The surface this antibody Fv covers on its target, a tautomerase from Hyphomicrobiales, is made of helical stretches and neighbouring loops, with exposed prolines set among charged side chains.

Target sequence: MPLLKIHTIEGRTSEEISTLLDVLHRAMVDSFGVPEDDRYQILSQHPADHLRALDTGLGFTRTKKFVLVEIVSRPRPRAQKELFYEKACSGLLRACGIGSTDVMFTFVTNSDEDWSFGLGQAQFLTGAL

Starting binder: VH: EVQLQQSGAELVRPGALVKLSCKASGFIFRYLTLHWVKQRPEQGLEWIGWIIVPDGDAIYDPRFRGKASITADTSSNTAYLQLSSLTSEDAAVYYCATDPEGYRPDGGYWGQGTTLTVSA VL: DIQMTQSPSSLFASLGGKVTITCKASQDINGFLAWFQHKPGKGPRLLIHYTSTLQPGIPSRFSGSGSGRDYSFSISNLEPEDIATYYCLQYDNYWTFGGGTKLEIK

Here is the predicted structure of the unmutated complex.
């Protein structure tokens, strides 16, 4: 049940945004093996001077196509995370024209008790999930 | 009921090909990651690889590339392990398994195992 | 390529006693370690996942602990049905099994 927070630089159309979000969702399903209807995405578009990303000395250049994907999730194995980076980057290039040097990921790990999907209940603790 | 039901014992000749099956009951099959594991007598458990069913692609331990082929059939809720060019080193019990942590039902299910014997 | 070193390879213990088995990973596996019981003629049985979480129906006399590279598994109040081979499994980066520990009860 991951929550994806996606940060972009402004300038994309609604259709471009929809394609980007669909690509990330497909990559998540195919890497984590979760239900297709586990979809929680927040997209934020930022003025260019409000989103600053360098290369951490890795030797590549970011463009205005830069995308930061923050994944809030219960613990996930390394293999699932690495598969997600690979599949997401492949899909973003193929469907959106976004090169991998413009894509950054970070996971924020939490626990069962940190989720309430509604009804004022923690569904991972009640056994509903 | 939730179970992984594997195909029966196989006796095959060296150089032959065999296809083992693992039928998943009580799972939502398209959510599964299915693993195959080899156990030779007096030797431990060796991971062969997995298939993430929604992805449809298999990943293998390097020791089994070119030996093993893992597939899944969503119409029959069945995963398969194909072993080619059989030798005495392939004689073992083969298990299918789900991840230790699974999306409903709870993870950590194993099949009963399939004994593969390669004739002398 | 994560290697798992499981110790000891065999154990002898008394009914009602306690045993401890360890697994050491070649790199940090972030708590993604499971423990299995395996008896001849049956498929392995998952006892514990994510270091210390007992599977439903597993008695509390089974326990697990650890972090990083170093993990332990204990059985207290040993019973005759505990005669089996026990394995650890790291599942952080694909799967790697420990070498196994054969438990015998005198």

All structures and binding changes described here are computed predictions, not laboratory observations. Numbering runs sequentially along each chain rather than by an antibody scheme. Binder residues are marked heavy or light; all others belong to the target. Each step mutates the incumbent, the best design so far.

Heavy Tyr103 touches Met1 and Pro35 and hydrogen-bonds to Asp38, while light Asp92 rests against Arg78 and bonds with the backbone of Arg78 and Ala79. Do heavy Y103W and light D92L together compromise recognition of the target?

Yes, predicted recognition is severely compromised, and the starting design stays. The variant cannot be placed reliably on the target. Lost side-chain hydrogen bonds may be responsible, but neither mutation can be blamed alone.

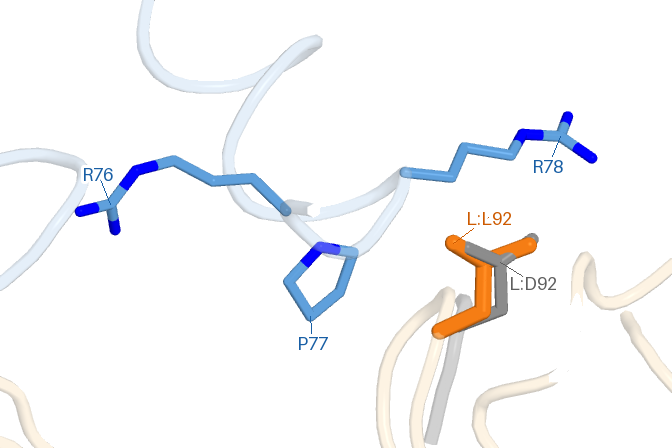
Light D92L is shown near Arg76, Pro77 and Arg78, with the variant laid onto the earlier pose, the old side chain gray, the new one orange and target residues blue. These views use one predicted model apiece and draw its polar contacts as dashes; the text follows the consensus of the predictions, so the two can differ.

Light Asn93 lies against Arg78. True or false: the light N93Y variant would outperform the incumbent in binding the target?

True, it is predicted to outperform it, and it becomes the incumbent. The tyrosine reaches Ala79 as well as Arg78, so its broad ring probably covers this helix end better. Elsewhere, heavy Pro105 meets Pro77, and heavy Tyr103 lets go of Met1 and Asp38.

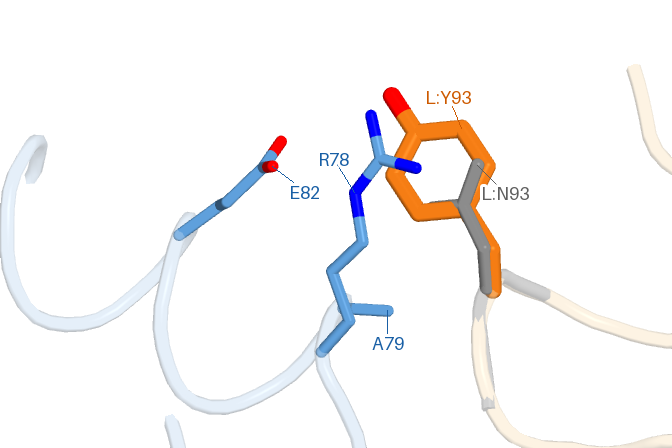
Light N93Y is shown with Arg78, Ala79 and Glu82.

Light Phe32 sits on the loop formed by Pro75, Arg76 and Pro77. May I ask whether light F32Y is bad news for binding?

Yes, it is very bad news for predicted binding, and the phenylalanine stays. No dependable binding arrangement emerges. Tyrosine adds only a hydroxyl, which suggests that this spot lacks either room or a hydrogen-bond partner for it.

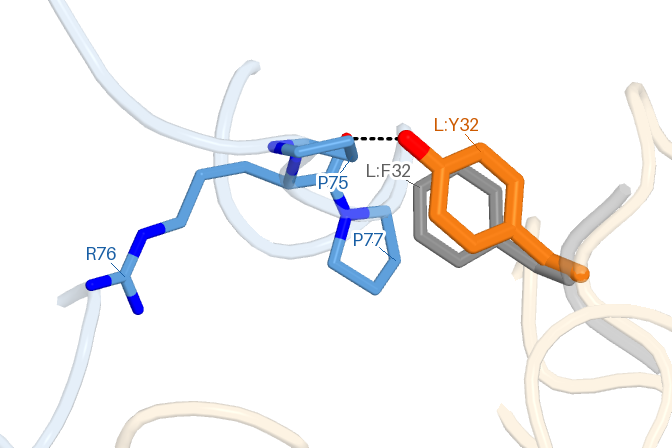
Light F32Y is shown with Pro75, Arg76 and Pro77.

Light F32M replaces the same ring on Pro75, Arg76 and Pro77 with a flexible chain. How does this variant stack up against the incumbent?

It is roughly level in predicted binding and is not kept. Methionine touches the same loop residues, so a sizeable nonpolar side chain seems sufficient, aromatic or not. Elsewhere, heavy Tyr31 loses Glu36, heavy Pro54 loses Asp30, and heavy Gly102 loses its backbone hydrogen bond to Arg76.

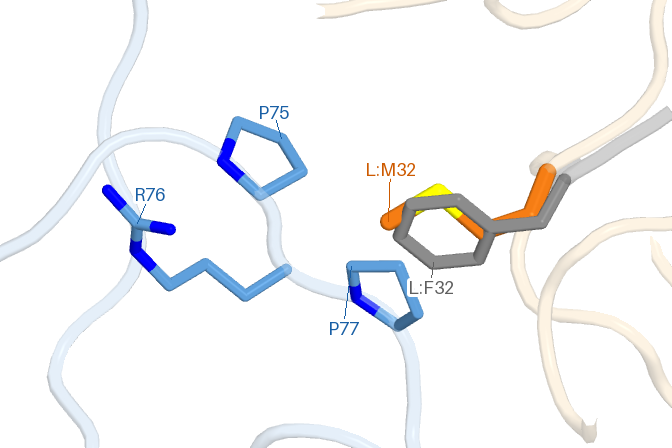
Light F32M is shown with Pro75, Arg76 and Pro77.

Heavy Tyr103 now leans on Arg74 and Pro75, and light Phe32 still covers Pro75 through Pro77. Assume heavy Y103I and light F32K are introduced. Is binding predicted to drop?

Yes, it is predicted to drop steeply, and both are discarded. The modelled complex is too uncertain to read. A charge against the prolines could be costly, as could losing the tyrosine ring, but this step cannot separate them.

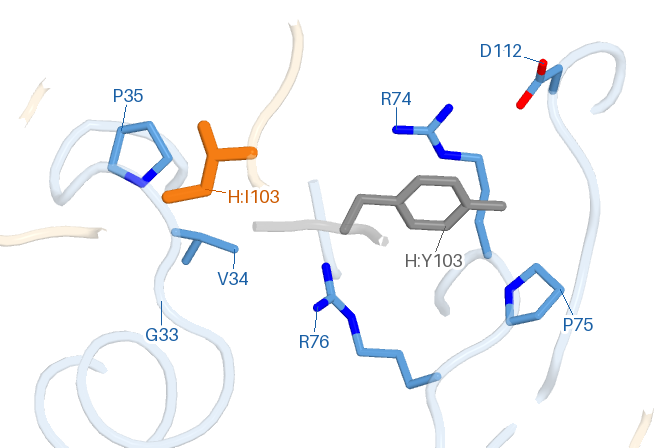
Heavy Y103I is shown with the variant laid onto the earlier pose, near residues including Pro35, Arg74 and Pro75.

Light Tyr93 spans Arg78 and Ala79. Does light Y93I compromise recognition of the target?

Yes, modelled recognition suffers, so the tyrosine remains. Isoleucine keeps Arg78 but misses Ala79, suggesting that nonpolar character cannot replace the ring's reach.

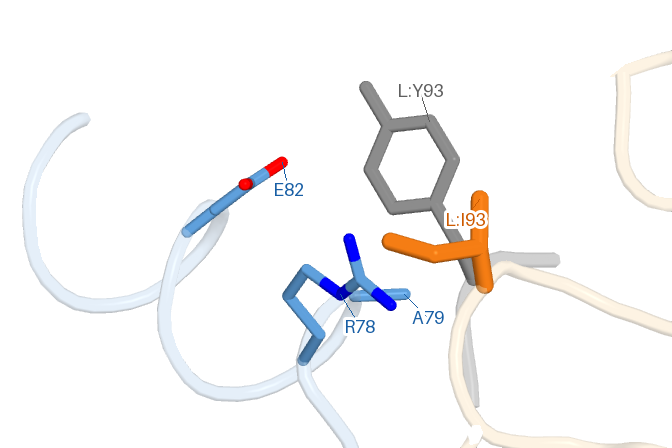
Light Y93I is shown with Arg78, Ala79 and Glu82.

Next door, light Tyr94 presses on Ala79. True or false: the light Y94A variant would outperform the incumbent?

False, it is expected to underperform badly and is dropped. No trustworthy placement is found. A methyl group probably leaves a gap at Ala79, and the ring may also support the shape of the binder's own loop.

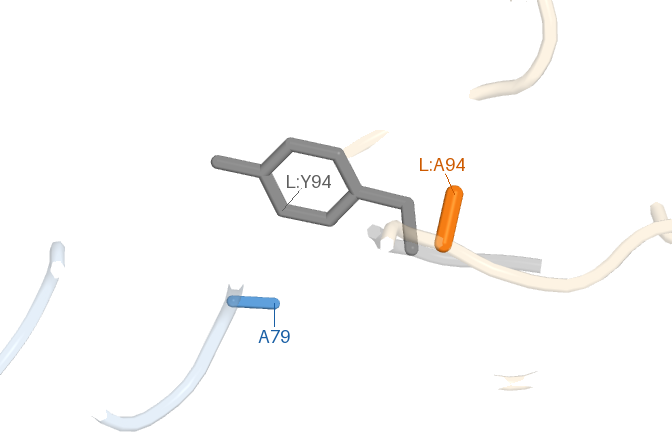
Light Y94A is shown with Ala79.

Heavy Tyr31 touches Pro35 and Glu36 and hydrogen-bonds to the Glu36 backbone. Would you mind telling me whether heavy Y31L is bad news for binding?

Yes, the prediction is bad news, and the incumbent stands. Leucine retains only Pro35, and heavy Trp50 parts from Leu83. The likely cost is that contacts disappear with nothing gained in return.

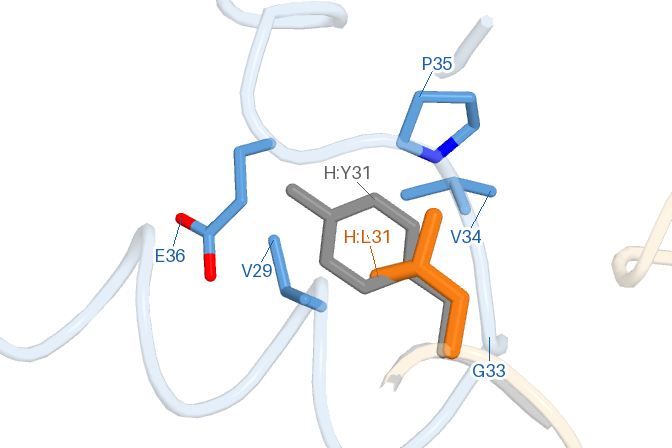
Heavy Y31L is shown with Val29, Gly33, Val34, Pro35 and Glu36.

Light Y93Q puts an amide in place of the ring lying over Arg78 and Ala79. How does this variant stack up against the incumbent?

It falls behind in predicted binding and is set aside. Glutamine hydrogen-bonds to Arg78 but leaves Ala79 uncovered. The heavy chain gains contact with Met1 while losing contacts with Asp30, Arg74 and Arg76. Since asparagine, isoleucine and glutamine all trail tyrosine, a broad ring appears to matter more than polarity.

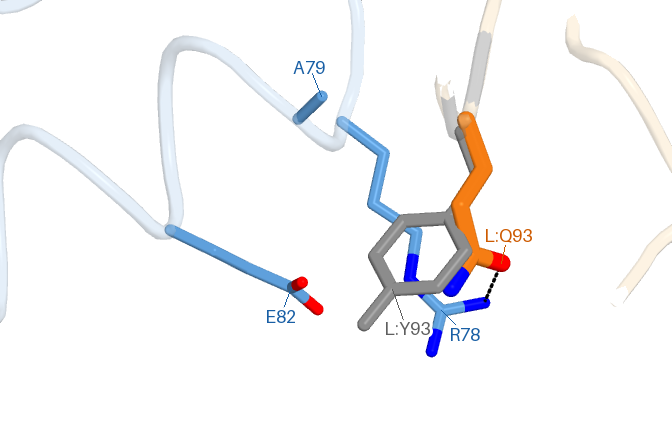
Light Y93Q is shown with Arg78, Ala79 and Glu82.

Heavy Tyr31 still holds Pro35 and Glu36, and heavy Pro54 rests on Asp30. Assume heavy Y31S and heavy P54S are introduced. Is binding predicted to drop?

No, it is predicted to rise, and both are carried forward. Heavy Ser31 touches only Pro35, but heavy Ser54 hydrogen-bonds to Asp30 and the Val29 backbone, and heavy Ile52 meets the target's Ser31. Proline cannot donate hydrogen bonds, so the new ones plausibly outweigh the loss of Glu36, although neither mutation is tested alone.

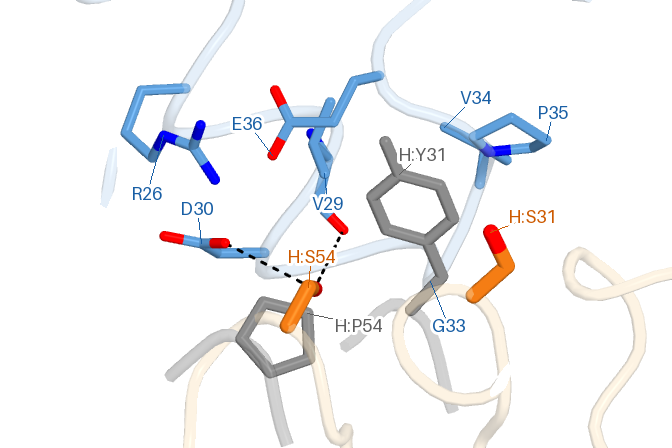
Heavy Y31S and heavy P54S are shown near residues including Val29, Asp30, Pro35 and Glu36.

Heavy Pro105 touches Pro77, whereas light Gly31 has no lasting contact with the target. Do heavy P105R and light G31N compromise recognition?

No, predicted recognition improves, and the pair joins the incumbent. Heavy Arg105 reaches Gly127, near the target's C-terminus, and hydrogen-bonds to its backbone. Heavy Tyr103 gains Pro35 and Asp38, and light Tyr93 gains Glu82. Light Asn31 makes no steady contact, so arginine's reach is a tempting explanation, but an indirect contribution from the asparagine cannot be excluded.

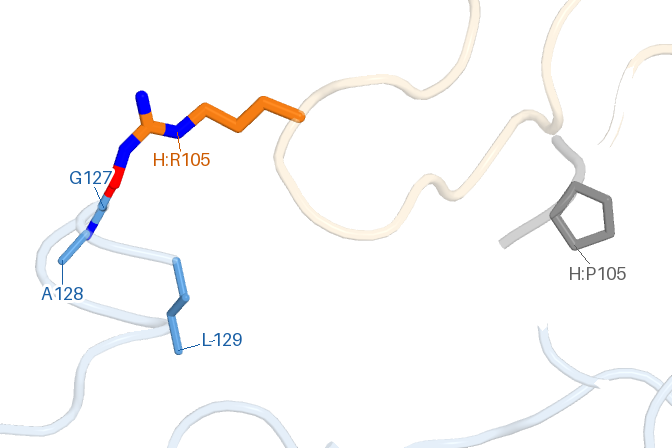
Heavy P105R is shown near Gly127, Ala128 and Leu129, with the old binder laid onto the new pose.

Light Phe32 continues to cover Pro75, Arg76 and Pro77. True or false: the light F32S variant would outperform the incumbent?

False, it is predicted to underperform and is not adopted. Serine has no stable hold on the target, and light Tyr93 loses Glu82. A small polar side chain apparently cannot supply the surface that phenylalanine or methionine offers the prolines.

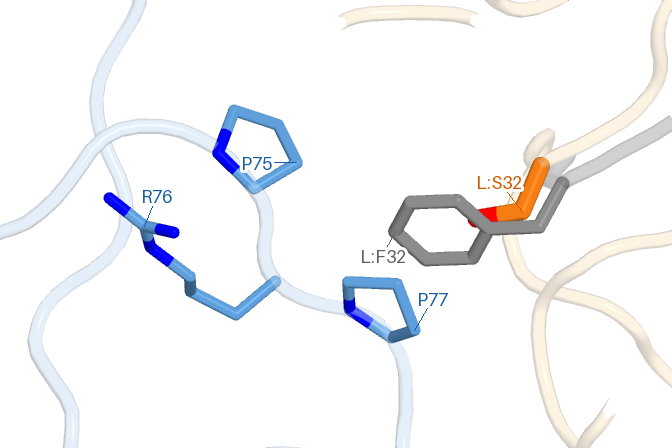
Light F32S is shown with Pro75, Arg76 and Pro77.

Light Asp92 pairs its backbone with that of Arg78 and Ala79, and its side chain also bonds to the Arg78 backbone. May I ask whether light D92K is bad news for binding?

Yes, computed binding is far worse, and the aspartate stays. The binder sits differently, with the lysine only grazing the target's Leu93. Aspartate can accept a hydrogen bond from an exposed backbone amide at the start of a helix. Neither lysine nor the earlier leucine can, which may explain both results.

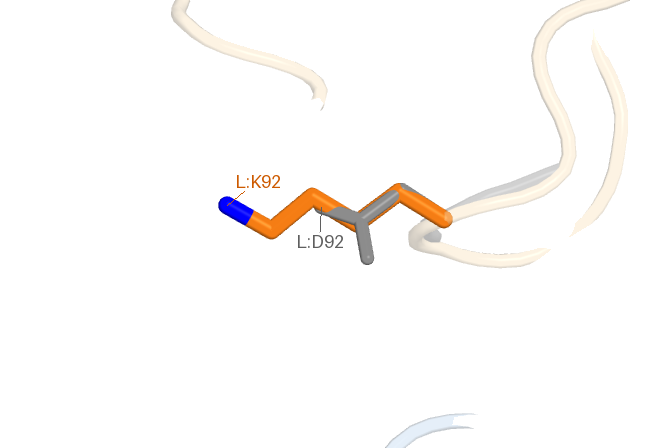
Light D92K is shown with the old binder laid onto the new pose and no target residue close enough to draw.

Heavy Ile59 rests against Leu83. How does the heavy I59H variant stack up against the incumbent?

It comes out ahead in predicted binding and is kept. Histidine makes no persistent target contact, while heavy Asp57 gains a salt bridge to Lys87 and heavy Ser54 loses its bond to Val29. The benefit may be indirect; the contacts do not clearly explain it.

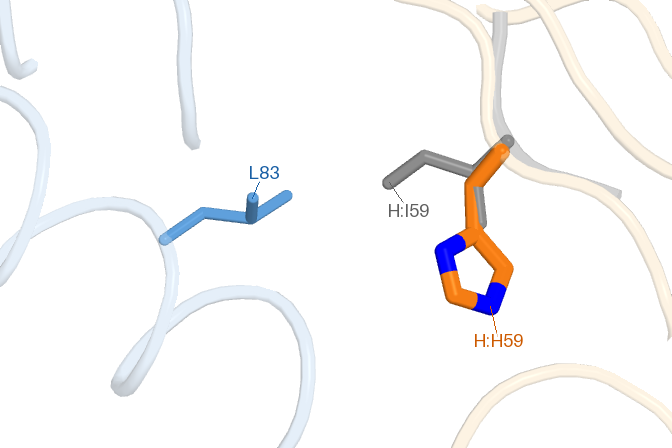
Heavy I59H is shown with Leu83.

This last incumbent is the best design overall, carrying heavy Y31S, P54S, I59H and P105R with light G31N and N93Y. Its interface is modelled with confidence, and it is predicted to bind far better than the starting design.

Final binder: VH: EVQLQQSGAELVRPGALVKLSCKASGFIFRSLTLHWVKQRPEQGLEWIGWIIVSDGDAHYDPRFRGKASITADTSSNTAYLQLSSLTSEDAAVYYCATDPEGYRRDGGYWGQGTTLTVSA VL: DIQMTQSPSSLFASLGGKVTITCKASQDINNFLAWFQHKPGKGPRLLIHYTSTLQPGIPSRFSGSGSGRDYSFSISNLEPEDIATYYCLQYDYYWTFGGGTKLEIK

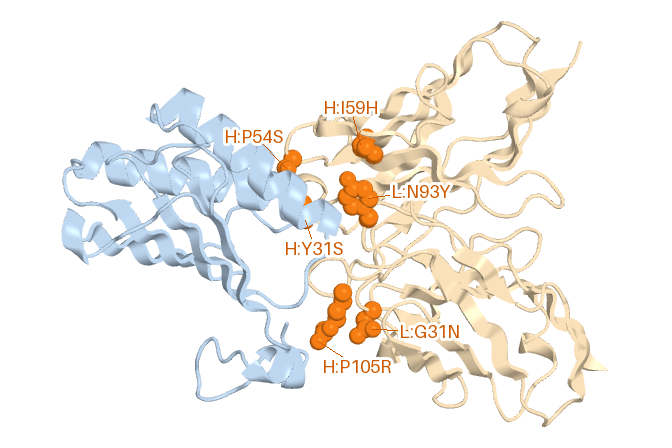
The final complex is shown with the target pale blue, the binder pale orange and side chains that differ from the start as orange spheres.

The predictions favor a binder whose light chain grips the stretch from Pro75 to Ala79. That means a sizeable nonpolar residue at light 32, phenylalanine or methionine, on the prolines; aspartate at light 92 for the Arg78 backbone; and tyrosines at light 93 and 94 over the helix end. On the heavy chain, they favor serine at 54 bonding to Asp30 and arginine at 105 reaching Gly127, each tested only alongside another mutation. Histidine is preferred to isoleucine at heavy 59, with heavy Asp55 and Asp57 pairing with Lys87.

They disfavor hydroxyl-bearing side chains at light 32, lysine at light 92, removing the rings at light 93 or 94, and leucine at heavy 31. Lysine at light 32, leucine at light 92 and replacing heavy Tyr103 also look risky, though that evidence comes only from paired mutations.